# Designing a nanobody against elongation factor Tu

A phenylalanine sits in a loop between a threonine and an arginine at this site on Microbacterium elongation factor Tu, offering a greasy ring with polar neighbors on both sides.

Target sequence: MGLFRRAERVAQPHPAAAGPFRFEVDDVFVITFRGPVFTGRVASGSIAQGAAVVLEREGGNLSGVVKEINVRRRKRDMTTAGDEAGLMIDGIGVDDLPLRPTGDGHVIDSAALRGAVIRAV

Starting nanobody: QVQLVETGGGLVQAGGSLRLSCVASGGTSSIDVIGWFRQAPGKERDFVAGIDLDSDRTYYQDSVKGRFTISRDNAKNTVYLQMNSLKPEDTAVYYCKAETFWVDGRWSLRIVWGRGTLVTVSS

This is the structural model for those sequences.
């Protein structure tokens, strides 16, 4: 298998990928018709589409299921520590979150999401 | 940069039809959503119809359901609004709007509007 070993090392998992899933929310956008997209960074662990998650935030927790994962504008089946990702979560909609207008669009009020984390159930 | 140009507006009698075109240029593969909005004189800009370019799912204001159809032609980078059974209350400037979710290598929302095309429906 010489050709398949051209990269002399198999890509190693991010050191934190084995830990519990933790996604640190940087921002939340509302894309018309798609609802909220939670953008941020996977600090540890991994998660796949269809997994049950909890958004932990000031004001309480919201439960949902990962509907879609985007990494660098590409849909993925999963995301892992070190990724910057966008997550769409079934069960957490616009009506569950405070909004503020920005130009002609909307974002979630960032003060209400300060320190918010998405964890696996 | 994404640019949008609307065409196809004009004067039409009630009960008539028009087809509006929204031609997109400049980085069009990055557009996530295109919608049609309209603004009558002295009123706020109102949603008419939209299309999610990833899923092809379409959305309509209740007042236009069954009369208006949004569609796309990817080869022409164009989104259409077929307007049938037009009523005088459909008179407005119609605007095309694009939402782009990924800008300059980062998560960001950019909104682009066209300049609008006037539709006048006479009784």

The structures and binding effects described here were all computed, and only experiments could confirm them. Numbering runs sequentially along each chain, without an antibody scheme. Residues belong to the nanobody unless marked as the target's.

In the starting model, V33, F47 and Y59 gathered around that ring, target F33, while D32 and D52 paired with target R34. CDR3 covered the nearby strands and reached target R72 and R73.

## Y59W

Y59W, in CDR2, was predicted to weaken binding relative to the starting design. Both tyrosine and tryptophan lay against target F33, so the larger ring found no new partner. The contacts alone did not explain the decline.

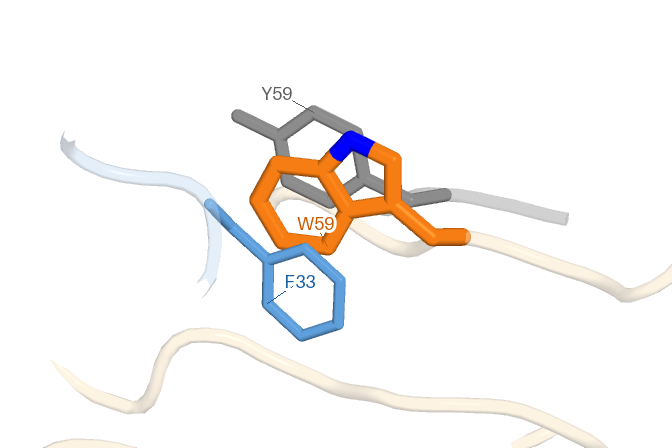
Y59W beside target F33, with the old side chain in gray, the new one in orange and target residues in blue. The close-ups each come from a single predicted structure, whose polar contacts are dashed; the text follows the consensus of the predictions, so the two can differ.

## E99R

With E99R in CDR3, predicted affinity decreased sharply. E99 had rested against target T32 and hydrogen bonded to both its side chain and backbone, whereas the variant could not be placed reliably. Arginine is a hydrogen bond donor, so it probably could not replace an accepting carboxylate.

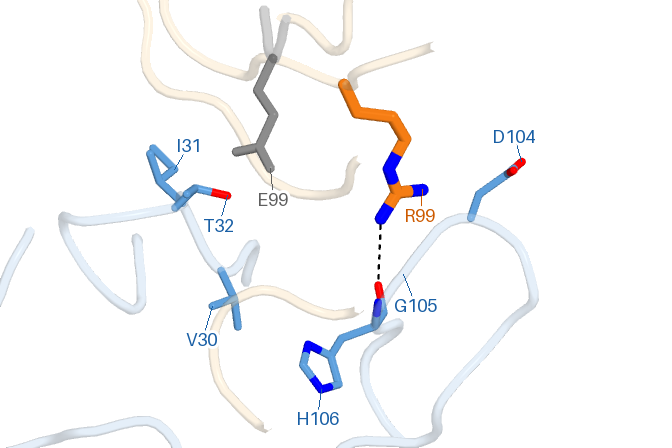
E99R with target V30, I31, T32 and D104 nearby.

## E99F

E99F also came out behind in the prediction, though by less. Again there was no trustworthy model of the complex. Phenylalanine cannot make the hydrogen bonds to target T32, and the two substitutions together suggested that this position needed an acceptor.

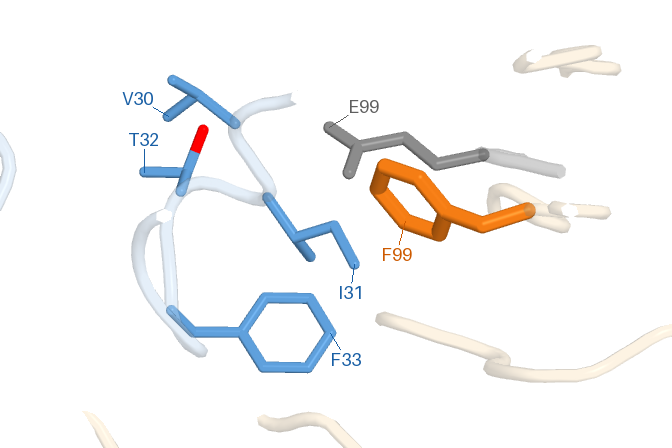
E99F near target V30, I31, T32 and F33.

## S108R + L109G

The CDR3 pair S108R + L109G was predicted to be harmful. Position 108 only grazed target F29 as either residue, while glycine gave up most of the contact L109 had made with that ring. In CDR1, D32 also lost its hold on target R34. Removing the leucine was a plausible cause, but the edits were not separated.

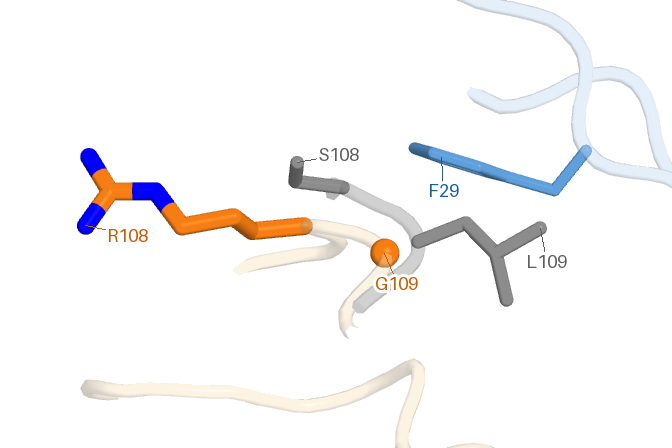
S108R + L109G near target F29, with the old binder overlaid on the new pose.

## D54Y

The CDR2 variant D54Y was predicted to bind more weakly. D54 had formed a salt bridge with target K75, despite sitting near the like charge of target E68. Tyrosine leaned against target R74 and K75 instead. Apparently the new packing and relief from repulsion did not repay the lost charge pair.

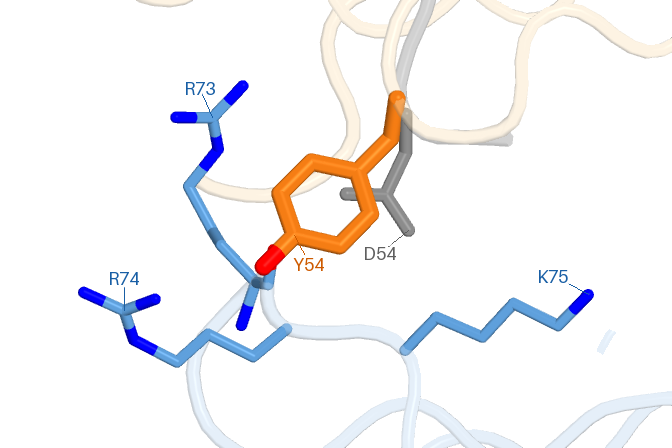
D54Y near target R73, R74 and K75, with the old binder overlaid on the new pose.

## D32G + D52N + L109D

Combining D32G + D52N + L109D across all three CDRs lowered predicted affinity greatly. No dependable pose emerged. The edits removed both carboxylates paired with target R34 and put a charge where leucine had met target F29. Any of these could have hurt.

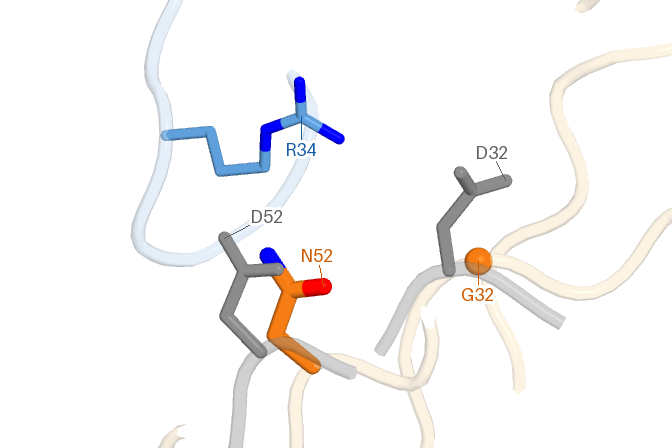
D32G and D52N beside target R34.

## F101R

Predicted affinity fell with F101R in CDR3. F101 had covered a largely nonpolar patch of target F29, I31, V37 and T39, and arginine kept only target I31, which D32 now touched too. It gained a salt bridge to target E68 but approached the positive target R34. The patch seemed better served by a hydrophobic ring.

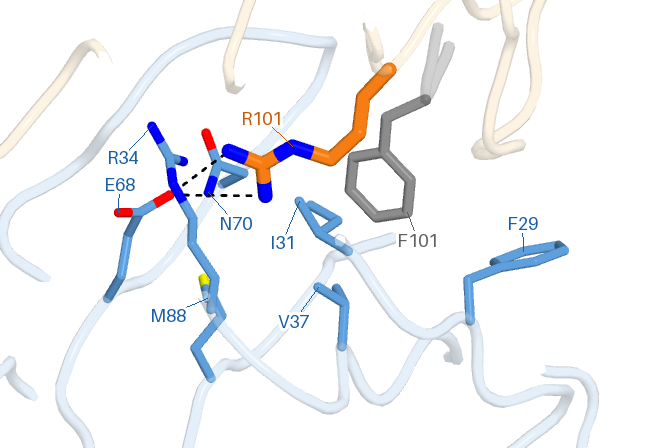
F101R among target F29, I31, R34, V37 and E68.

## D54F + S108R

D54F + S108R came out behind the running best in the prediction. The binding arrangement was too uncertain to read new contacts from. Phenylalanine could not preserve the salt bridge to target K75, which fit the D54Y result, although S108R may have contributed.

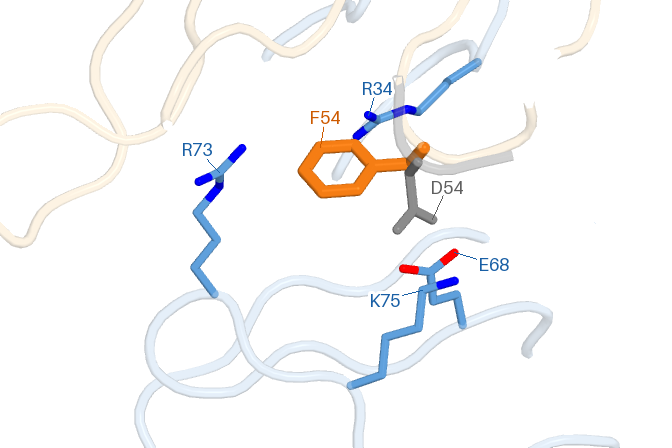
D54F near target R34, E68, R73 and K75.

## D52W

D52W, in CDR2, was predicted to weaken binding severely. It replaced a salt bridge partner of target R34 with a bulky neutral ring, and no reliable complex was obtained. Lost charge, crowding or both could have been responsible. The starting design remained the running best.

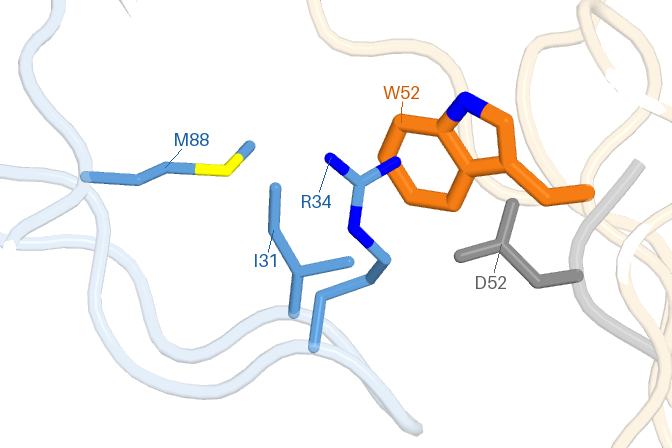
D52W near target I31, R34 and M88.

## I34M

The CDR1 edit I34M was predicted to strengthen binding. Isoleucine had made no consistent contact, whereas methionine reached target F4 near the N terminus. L53 joined it there, and the nanobody's I31 met target L3 through packing and a backbone hydrogen bond, while F101 slipped off target T39. The flexible side chain may have helped accommodate the target's tail. This became the running best.

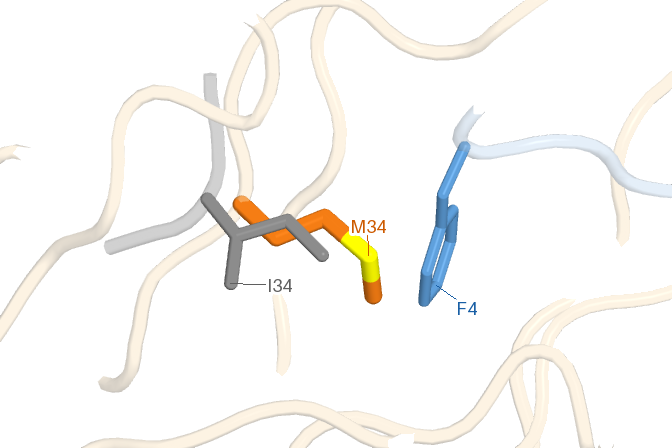
I34M beside target F4.

## D32R + Y59F + K97R

On that background, D32R + Y59F + K97R caused a large decrease in predicted affinity. R32 kept the packing and backbone hydrogen bond with target R34, but the salt bridge became a meeting of like charges. F59 still touched target F33, and position 97 in CDR3 stayed marginal.

The nanobody shifted, D54 paired with target R34, and the tail contacts of its I31 and M34 disappeared. Charge reversal was the likeliest culprit, though it was not tested alone.

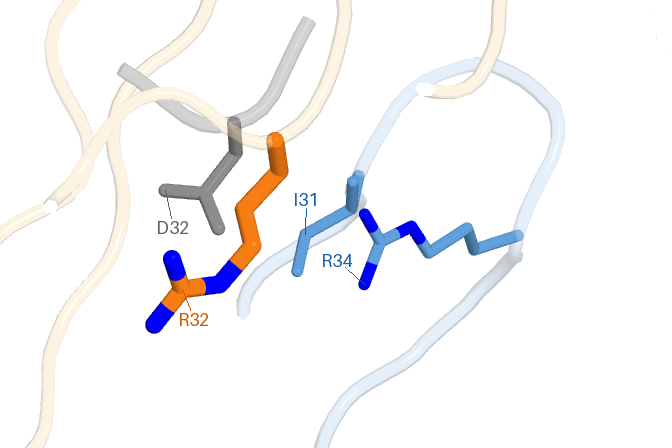
D32R beside target I31 and R34.

## G26N + D54G + Y59D

G26N + D54G + Y59D, spanning CDR1 and CDR2, was predicted to be very harmful. In the running best, D54 had hydrogen bonded with target R6 and A7 besides pairing with target K75, and glycine kept none of this. N26 lost a faint touch on target L3, and D59 set a charge against target F33.

The binding position moved, separating the nanobody's I31 from target L3 and breaking the backbone hydrogen bond from D32 to target R34. No single edit could be blamed.

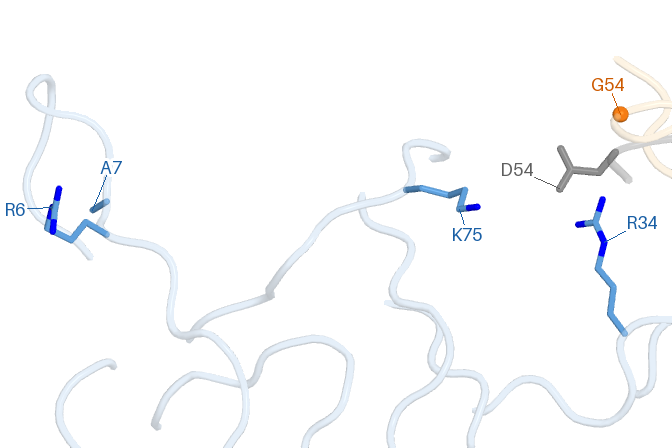
D54G near target R6, A7, R34 and K75.

## L53Y + D56G + W102G

L53Y + D56G + W102G came out ahead in the prediction. In CDR2, position 53 traded target F4 for a light brush with target R34, and G56 gave up a salt bridge to target R6. In CDR3, G102 lost the tryptophan's contact with target R72 and R73. The nanobody repositioned, and its I31 and M34 released the tail.

These losses did not explain the gain. Glycine may have let the loops settle differently, but that was conjecture. All three edits were carried forward.

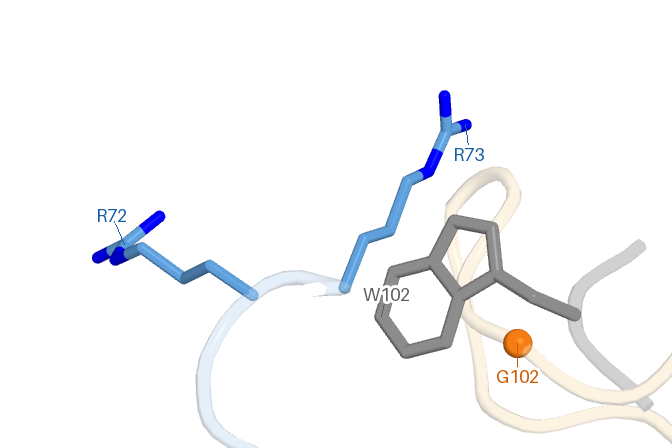
W102G near target R72 and R73.

## F101L + L109I + I111M

Predicted affinity dropped steeply with the CDR3 edits F101L + L109I + I111M. Where F101 had covered target F29, I31 and V37, leucine only skimmed target I31 and R73. I109 touched target F29 and I31, and M111 moved closer to target D104. Although every edit preserved hydrophobicity, those additions apparently could not make up for the lost ring.

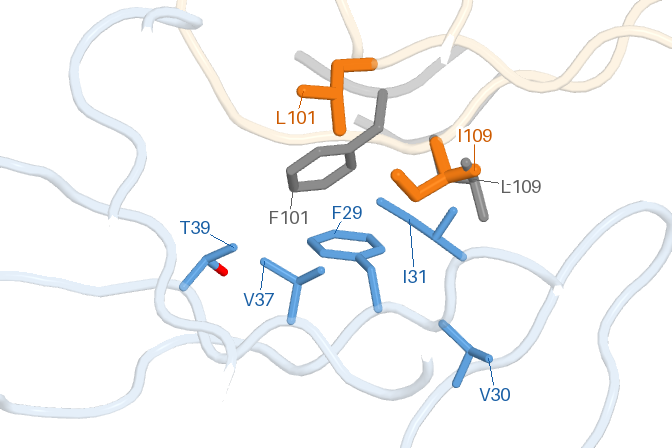
F101L and L109I near target F29, V30, I31, V37 and T39.

## Y53L + T100I

The variant Y53L + T100I was predicted to bind more tightly. The restored leucine in CDR2 made no lasting target contact, and neither did position 100 in CDR3, before or after. However, neighboring F101 regained target T39, suggesting an indirect effect on loop shape. Both edits entered the running best, with their separate contributions unknown.

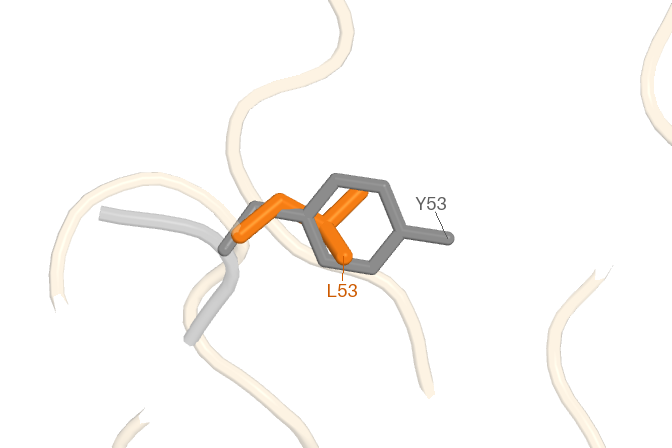
Y53L, with no target residue close enough to be drawn.

## L109A

L109A was predicted to weaken binding greatly. Alanine still reached target F29, but F101 lost target V37 and T39, and V103 lost its backbone hydrogen bond to target R73. This suggested that the leucine's bulk supported the surrounding CDR3 as well as touching the target.

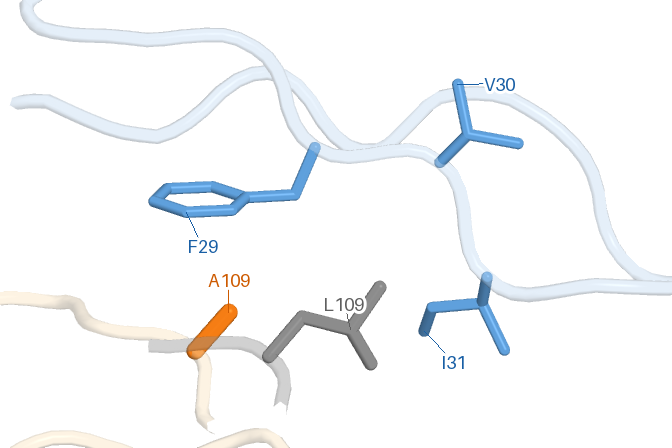
L109A near target F29, V30 and I31.

## F101M

With F101M, predicted affinity decreased. Methionine retained target F29, I31 and V37 but missed target T39. Elsewhere, V103 lost its hydrogen bond to target R73, and I111 and framework W113 let go of target D104. As the arginine and leucine variants had hinted, a broad, rigid ring probably fit this patch best.

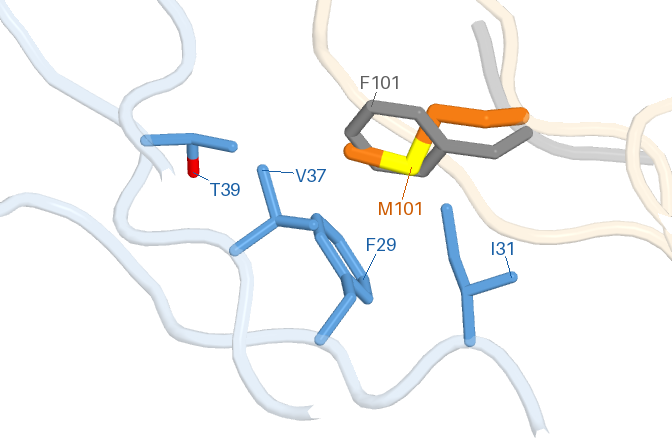
F101M among target F29, I31, V37 and T39.

## The overall best design

The best design came from the Y53L + T100I variant and was predicted to bind far more tightly than the start, with a confidently modelled interface. Its net edits were I34M + D56G + T100I + W102G.

Final nanobody: QVQLVETGGGLVQAGGSLRLSCVASGGTSSIDVMGWFRQAPGKERDFVAGIDLDSGRTYYQDSVKGRFTISRDNAKNTVYLQMNSLKPEDTAVYYCKAEIFGVDGRWSLRIVWGRGTLVTVSS

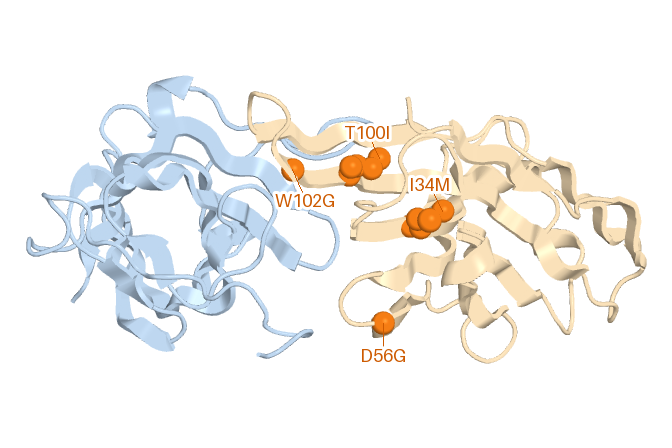
The final complex, with the target in pale blue, the binder in pale orange and side chains that differ from the start as orange spheres.

## What this target wants

The predictions favored a hydrophobic CDR3 over the target's strands: phenylalanine at 101 across target F29, I31, V37 and T39, with leucine at 109 beside it. W107, never varied, extended that cover to target N70, A85 and G86. Around target F33, the models kept V33 and F47 and preferred tyrosine to tryptophan at 59.

On the polar side, they favored aspartates at 32 and 52 for target R34, aspartate at 54 for target K75, and glutamate at 99 for target T32. The evidence for D32 came only from combined edits.

The predictions argued against removing or reversing those charges, replacing the ring at 101, or shrinking 109. None of the retained edits made a steady target contact in the final model, so the computed gains seemed to come from adjusting residues around these anchors while leaving the anchors intact.